Reshaping a two-helix binder for a KxDL protein

The target is a KxDL domain-containing protein from Strongyloidea nematodes, possibly just one domain of it. Its binding site is a long, mostly helical surface where hydrophobic side chains lie among charged ones.

Target sequence: MLSNCTQLSERRLERAKKDAAVHRETIMQMKADLEFIFKKIRLFKNALSTTYPQVYSEVEQQCKSKLTEEKDDE

The starting design is a 79-residue minibinder with two helices: NKEEIKKEIKEFLEELEILEARLIELLRLLDIAEKVIRKLKREGYDGAEFAIKEIKKLRVLVKIFMEFVEELKEEIEKQ

Predicted structure:
């Protein structure tokens, strides 16, 4: 009985090690893919904000106002 | 080395929270970009339809990543 409990504990530890290694690789791949996506969206955002700065600023301010609490207009 | 694995799992969850925050910011940037393009479309900008299609593709991709991050967090938390 004690030998079976010890063997189960060791198998759970080995599975945890394998799962951790898979998770680390997955997270590394996601970080690389996310940096690619971020770069693509950032380039698109920069093109808009550079080419149409007044429109971009107006929309950006409009989105910011919807997320904030009440403000005094001046 | 049970304690080292537990520490590593905690670090994985922290990294996933950071990625999730980045994905939320990407969605915010895409919303702003779409609104800009739709304003330009009303003023006769010819490239607006193509740009909106590209934004929609990117939004779908970001949402897929958000779903995957949440699923991975749940899988890791079950350990």
């Amino acid at each position: 009985m004690l030998s079976n409990c010890t063997q189960l504990s060791e198998r759970r530890l080995e599975r945890a090690k394998k799962d951790a290694a898979v998770h680390r690789e997955t997270i590394m791949q996601m970080k690389a893919d996310l940096e690619f996506i971020f770069k693509k969206i950032r380039l698109f955002k920069n093109a808009l904000s550079t080419t149409y700065p007044q429109v971009y600023s107006e929309v950006e301010q409009q989105c910011k106002s919807k997320l904030t609490e009440e403000k005094d207009d001046e | 080395n049970k304690e080292e694995i537990k520490k590593e799992i905690k670090e994985f969850l922290e990294e996933l929270e950071i990625l999730e925050a980045r994905l939320i910011e990407l969605l915010r940037l895409l919303d702003i970009a779409e609104k800009v393009i739709r304003k330009l479309k009303r003023e006769g900008y010819d490239g607006a339809e193509f740009a909106i299609k590209e934004i929609k593709k990117l939004r779908v991709l970001v949402k897929i990543f958000m779903e995957f991050v949440e699923e991975l967090k749940e899988e890791i938390e079950k350990q």

Every structure here is predicted, and every binding outcome is inferred from those models rather than measured. Each mutant makes several swaps in the best design so far, the incumbent. Swapped residues always belong to the binder, and the partners they touch belong to the target.

1. F12H, R22M and K39T all fall in helix 1. F12 rests against target A20, H23, R24 and I27, R22 forms a salt bridge with E35, and K39 pairs with E58 while touching V55 and V59. If I had to sum up the prediction briefly, it'd be much worse. No reliable binding pose emerges. Giving up both salt bridges may be costly, but the swaps can't be judged separately.

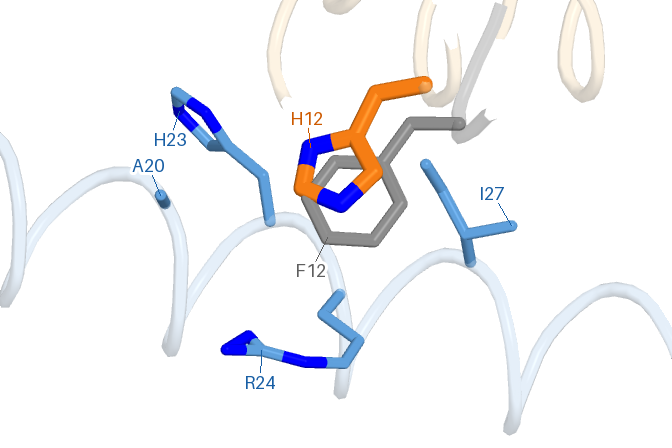
F12H is shown with the old side chain in gray, the new one in orange, and target A20, H23, R24 and I27 in blue. Throughout, dashed lines are the polar contacts of just the one model drawn; a bond that most other predictions lack is treated as absent in the text.

2. L16Q, I32M and V62I change residues that meet target I27, meet Y56, E60 and C63, and graze I37 and I41, respectively. In this mutant, predicted recognition of the target is far poorer than in the incumbent. The binder can't be placed with confidence, perhaps because polar glutamine is a poor partner for hydrophobic I27.

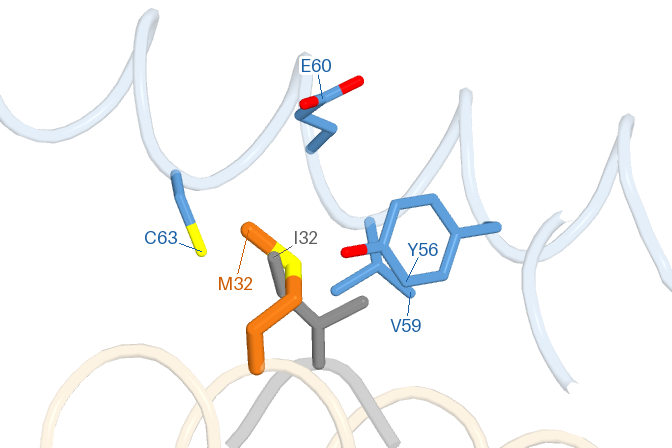
I32M beside target Y56, V59, E60 and C63.

3. I5A, E8D and A33R alter contacts with target A16 and K17, a salt bridge to R24, and a contact with F44, respectively. The modelled interface is likely far worse than the incumbent's. There is no dependable pose to inspect, though arginine may be too bulky for a spot that alanine fills.

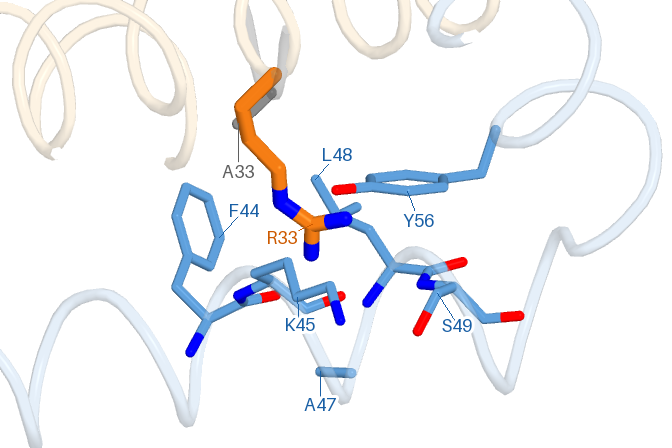
A33R, overlaid on the incumbent's pose, near target F44, K45 and L48.

4. I37V, L40F and I55A replace the partners of target L48, Y52 and F44, in that order. Carrying these swaps, the computed complex appears much less stable than the incumbent. Its geometry is uncertain. Trimming both isoleucines could leave gaps in this hydrophobic patch.

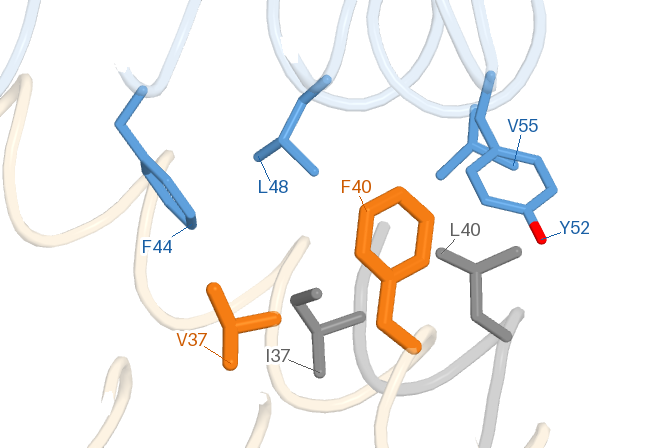
L40F and I37V with target F44, L48, Y52 and V55.

5. R22A, F68M and I76V span both helices. R22 pairs with target E35, F68 covers T26 and M30, and I76 leans on H23. Assuming the binder acquires these swaps, the complex is expected to be far less stable. No convincing pose is found, and poorer packing along helix 2 is one possible cause.

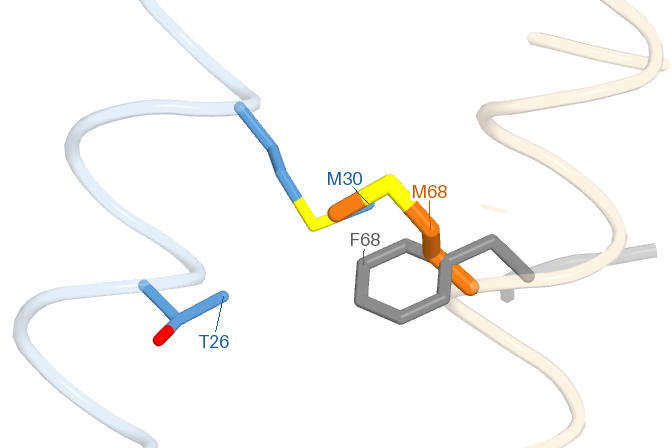
F68M next to target T26 and M30.

6. L16V, L30F and L40P exchange leucines that touch target I27, I41 and Y52, respectively. In the computational screen, this set is predicted to weaken binding sharply. The model settles on no clear arrangement. Proline is a natural suspect, since it lacks the backbone hydrogen that a helix uses for hydrogen bonding.

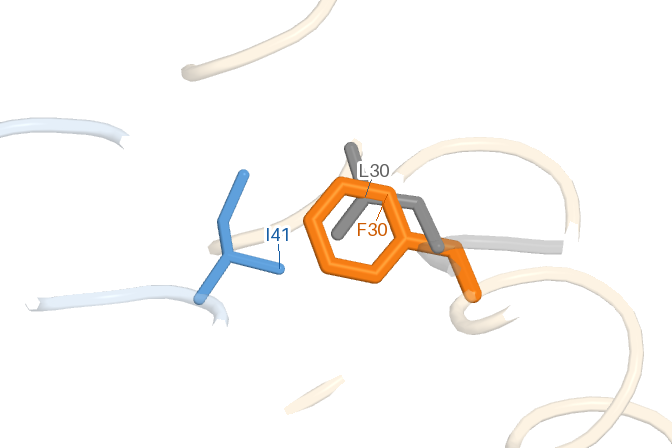
L30F, overlaid on the incumbent's pose, beside target I41.

7. E15R, L19N and R22M sit on successive turns of helix 1. E15 touches target I27 and pairs with K31, L19 lies against K31 and L34, and R22 pairs with E35. The short verdict from the prediction: far worse. With no trustworthy pose, I can only infer that arginine repels K31 or that asparagine covers L34 poorly.

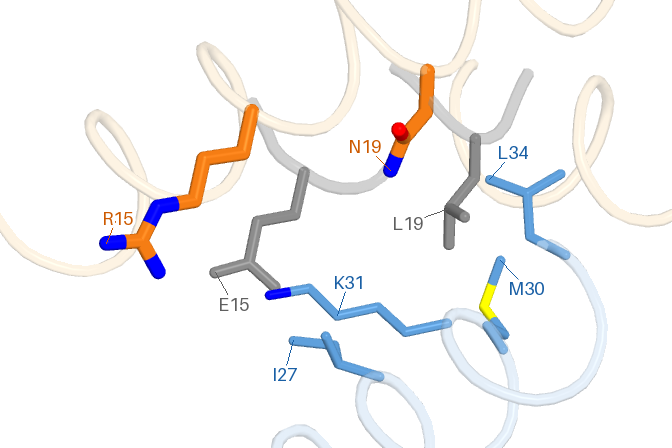
L19N and E15R facing target I27, M30, K31 and L34.

8. E15W, L58M and Q79R come next. E15 meets target I27 and K31, L58 sits against K40 and I41, and the terminal Q79 hydrogen-bonds to D19 and H23. Modelled recognition of the target falls far below the incumbent's. The new contacts are unresolved, but disturbing the K31 salt bridge and the terminal hydrogen bonds may contribute.

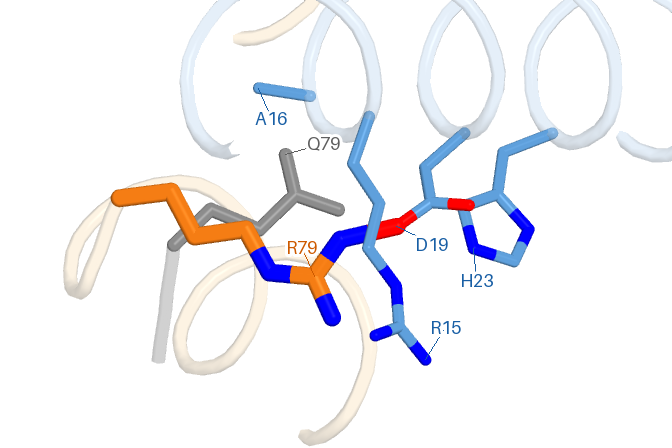
Q79R near target R15, A16, D19 and H23.

9. N1D, F12H and L19Y change the binder's front end. N1 grazes target L13, F12 contacts A20, H23, R24 and I27, and L19 contacts K31 and L34. The predicted interface is better, and this mutant becomes the incumbent. D1 and H12 keep their predecessors' partners. Y19 adds target M30 and F38 and hydrogen-bonds to E35, while binder L16 also reaches M30. Tyrosine's broad ring and polar tip seem suited to this mixed surface, though its contribution isn't isolated. F12H also appeared in mutant 1, so a swap from a losing set can be tolerated in different company.

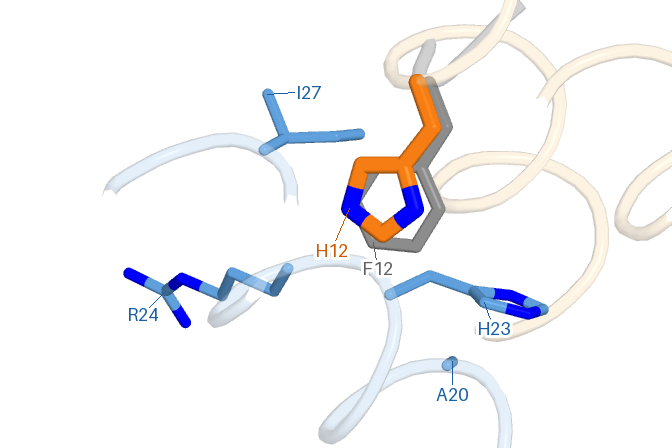
F12H among target A20, H23, R24 and I27.

10. L16Q, R22Q and L26R run along helix 1. L16 touches target I27 and M30, R22 meets E35 and F38, and L26 lies on F38 and I41. With these swaps, the modelled complex looks much less stable than the incumbent. It has no well-defined pose, plausibly because polar and charged groups are expensive to bury against a hydrophobic stripe.

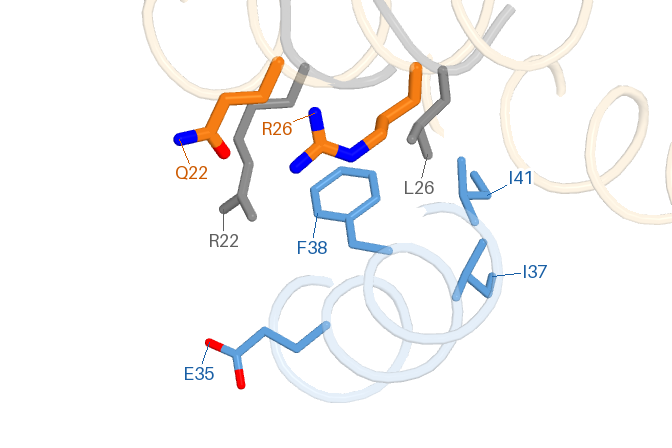
L26R and R22Q opposite target E35, I37, F38 and I41.

11. I5D, R28F and V62I affect lightly engaged positions: I5 touches target K17, R28 skims E60, and V62 skims I37 and I41. Should the binder take these on, the complex is predicted to be far less stable. No reliable pose results, and the sparse original contacts don't explain so large a drop.

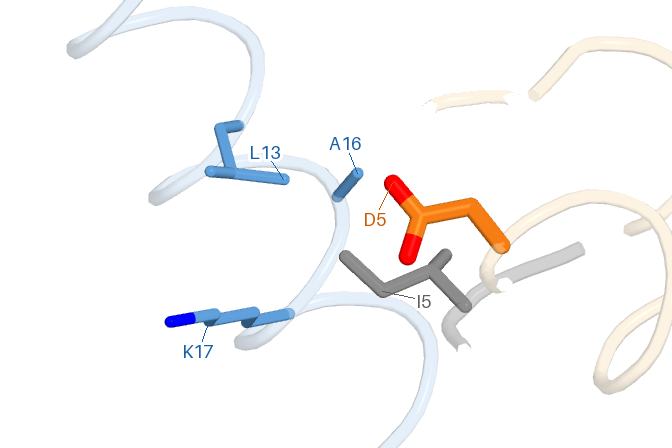
I5D, overlaid on the incumbent's pose, near target L13, A16 and K17.

12. L26I, Y45H and V62Y involve both helices and the connecting loop. L26 rests on target F38 and I41, Y45 just reaches Y52, and V62 grazes I37 and I41. The screen predicts much weaker binding. I26 keeps its partners and H45 settles against Y52, but Y62 finds no steady contact and binder E15 stops packing against K31. These modest shifts leave the size of the loss unexplained.

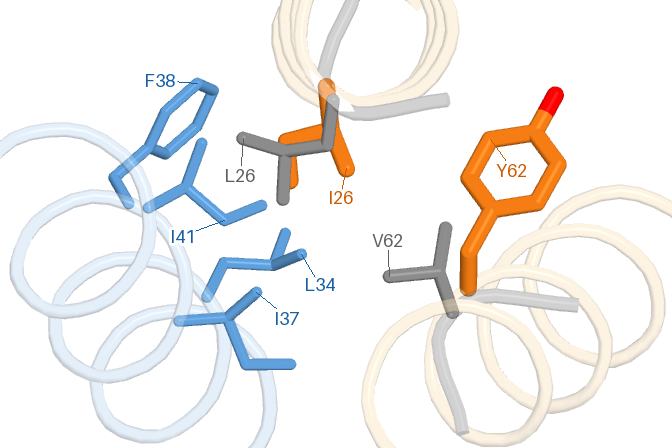
L26I and V62Y with target L34, I37, F38 and I41.

13. I5G, K35Y and L72K are widely spaced. I5 touches target K17, K35 touches V59 near the like-charged K66, and L72 brushes H23, T26 and I27. Summed up, the computed result is much worse. The binder's placement is uncertain. Glycine may loosen helix 1, and lysine may sit badly near I27, outweighing any relief from charge repulsion.

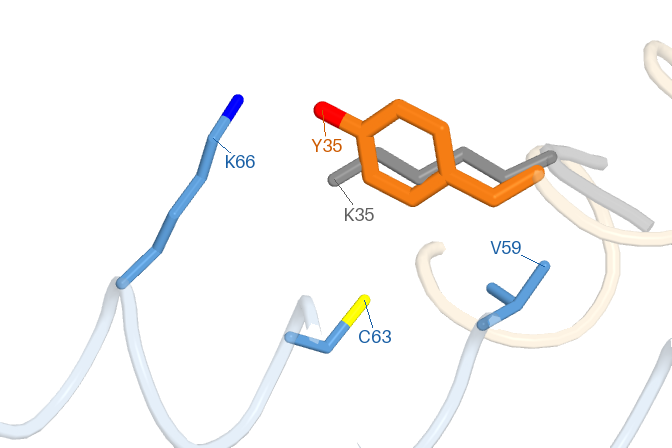
K35Y beside target V59, C63 and K66.

14. L61M, V62L and F68W all lie in helix 2. L61 grazes target I37, V62 grazes I37 and I41, and F68 covers T26 and M30. Predicted recognition is far poorer than in the incumbent. M61 and L62 now press on I37 and I41, W68 keeps its partners, and binder L72 firms up against T26. However, binder Y19, L23 and L29 lose M30, L34 and I41, respectively. Extra bulk on one helix may lift the other away.

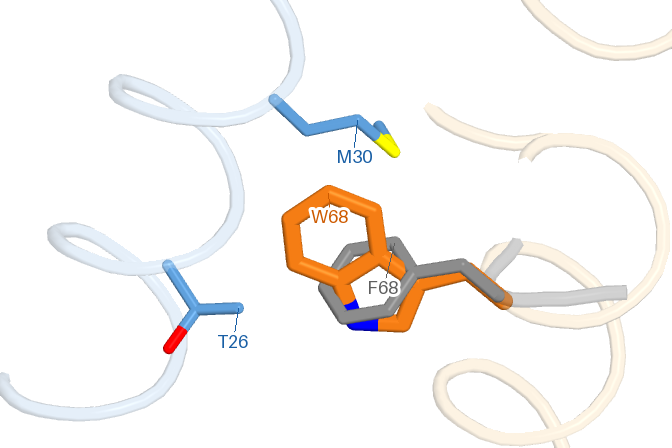
F68W against target T26 and M30.

15. R22M, L29Q and I32F return to helix 1. R22 pairs with target E35 and touches F38, L29 touches I41, and I32 meets Y56, E60 and C63. The computed interface improves on the incumbent's, so all three swaps carry forward. M22 lies on L34 and F38, Q29 only skims I41 and K45, and F32 adds K45 and V59 to the old partners. Binder Y19 leaves F38 for I27, hydrogen-bonding to its backbone, and E15 trades K31 for I27. Broader hydrophobic packing seems to repay the lost salt bridges, though no single swap can claim the gain.

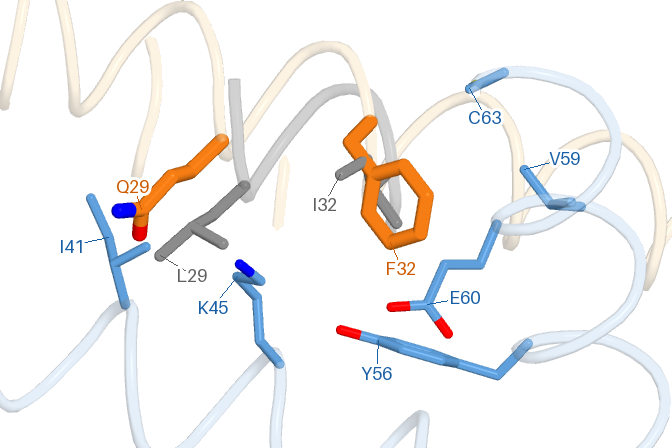
I32F and L29Q with target I41, K45, Y56, V59, E60 and C63.

16. E43Q, Y45L and L72F follow. E43 sits near the like-charged target E58, Y45 touches Y52 and V55, and L72 touches H23, T26 and M30. Bearing these swaps, the predicted complex appears less stable than the incumbent. Q43 grazes V55 and F72 adds I27, but L45 keeps only Y52. Binder L16 loses I27 and Y19 loses its backbone hydrogen bond, so the new ring may be competing with helix 1 for that spot.

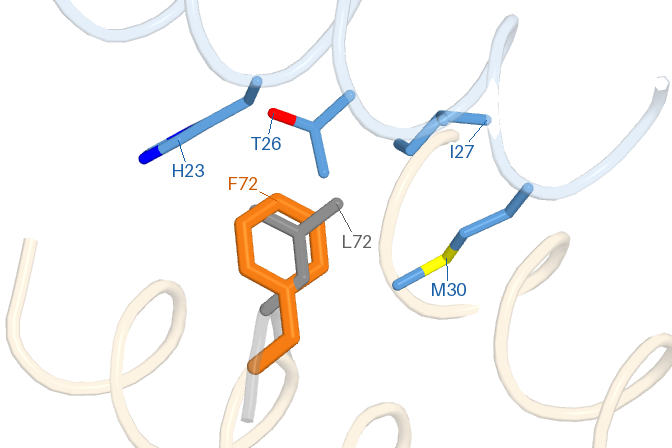
L72F among target H23, T26, I27 and M30.

17. L26V, K39L and F68L each shorten a side chain. L26 contacts target I37, F38 and I41, K39 lies along V55 and V59 and pairs with E58, and F68 touches M30. Given these swaps, the complex is expected to be less stable. V26 keeps its partners, but L39 retains only V55 and L68 hardly reaches M30. Binder Y19 also loses its bond to I27. Reduced reach and the missing salt bridge are plausible causes.

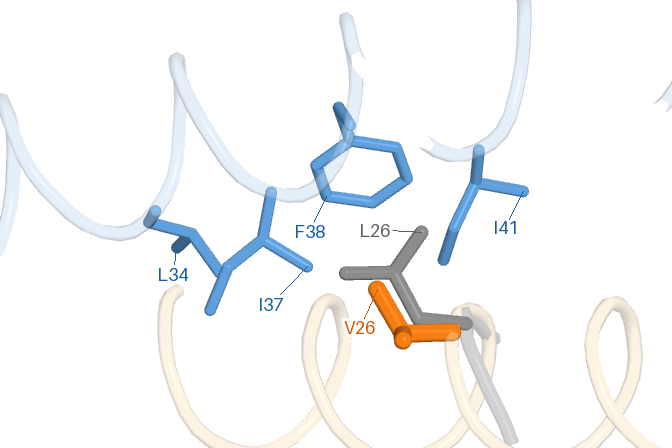
L26V facing target L34, I37, F38 and I41.

18. F32Y, Y45M and Q79L change both ends of the interface. F32 nestles among target K45, Y56, V59, E60 and C63, Y45 touches Y52 and V55, and Q79 hydrogen-bonds to D19. The calculation predicts a large loss of binding. No credible pose remains. The added hydroxyl may not fit at position 32, and leucine's side chain cannot hydrogen-bond.

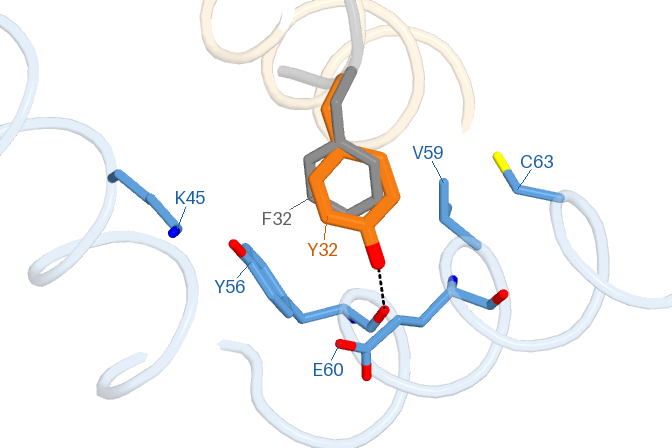
F32Y among target K45, Y56, V59, E60 and C63.

19. E8D, F65W and F68I alter an acid and two rings. E8 pairs with target R24, F65 covers M30, D33, L34 and I37, and F68 touches M30. In a word, the prediction is worse. D8 loses the salt bridge and I68 only grazes T26. W65 hydrogen-bonds to D33 but shifts from L34 and I37 toward T26 and Q29, and binder Y19 loses its bond to I27. Even a new salt bridge from binder E54 to K40 apparently fails to compensate.

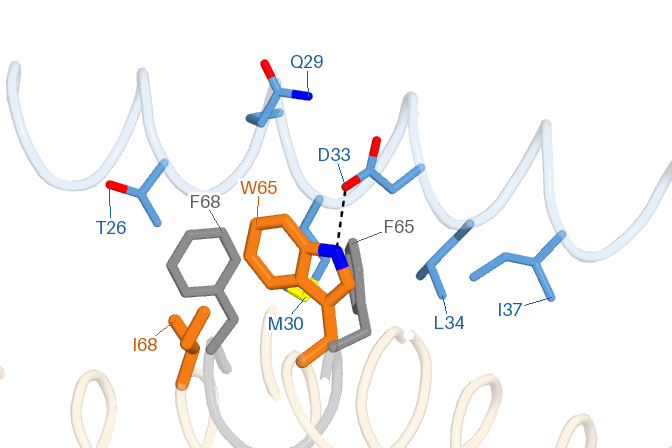
F65W and F68I with target T26, Q29, M30, D33, L34 and I37.

The best design overall is mutant 15, which carries N1D, F12H, L19Y, R22M, L29Q and I32F and is predicted to bind far better than the start.

Its sequence: DKEEIKKEIKEHLEELEIYEAMLIELLRQLDFAEKVIRKLKREGYDGAEFAIKEIKKLRVLVKIFMEFVEELKEEIEKQ

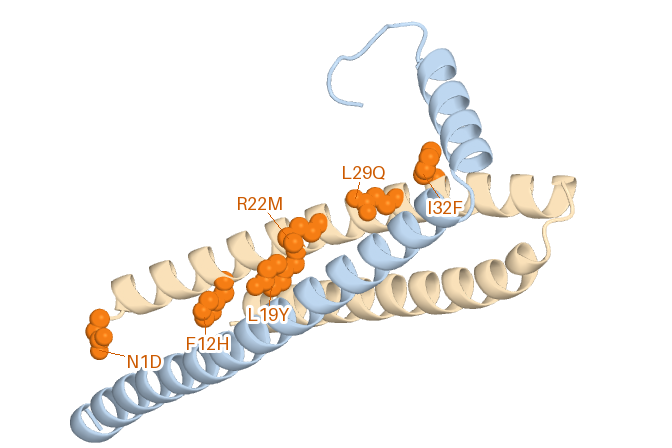
The whole final complex, with the target in pale blue, the binder in pale orange, and side chains that differ from the start as orange spheres.

So what does this target want? The predictions favor a continuous hydrophobic face along target I27, M30, L34, I37, F38, I41, F44 and L48. Binder L16, M22, L23, L26, L30, V36, I37, I55, L58, F65 and F68 supply much of it, with a small A33 against target F44. They also favor a tyrosine at binder position 19 that both packs and hydrogen-bonds, and a phenylalanine at 32 beside target Y56 and V59, although each arrived with other swaps.

Around that face, the favored design keeps long charged side chains at E8 and K39 to reach target R24 and E58, a polar Q79 for target D19, and the ring of Y45 against target Y52 and V55. Its original salt bridges to target K31 and E35 appear dispensable when packing improves.

The predictions lean against mutants that put small polar or charged groups in place of central leucines at 16, 19 or 26, place proline or glycine in helix 1, or add bulk to helix 2. Every mutant that replaces I5, L26, V62 or F68 also fares worse, even with a conservative swap. Because the swaps come in groups, these are cautions about combinations, and a new contact is best judged by what the rest of the interface gives up for it.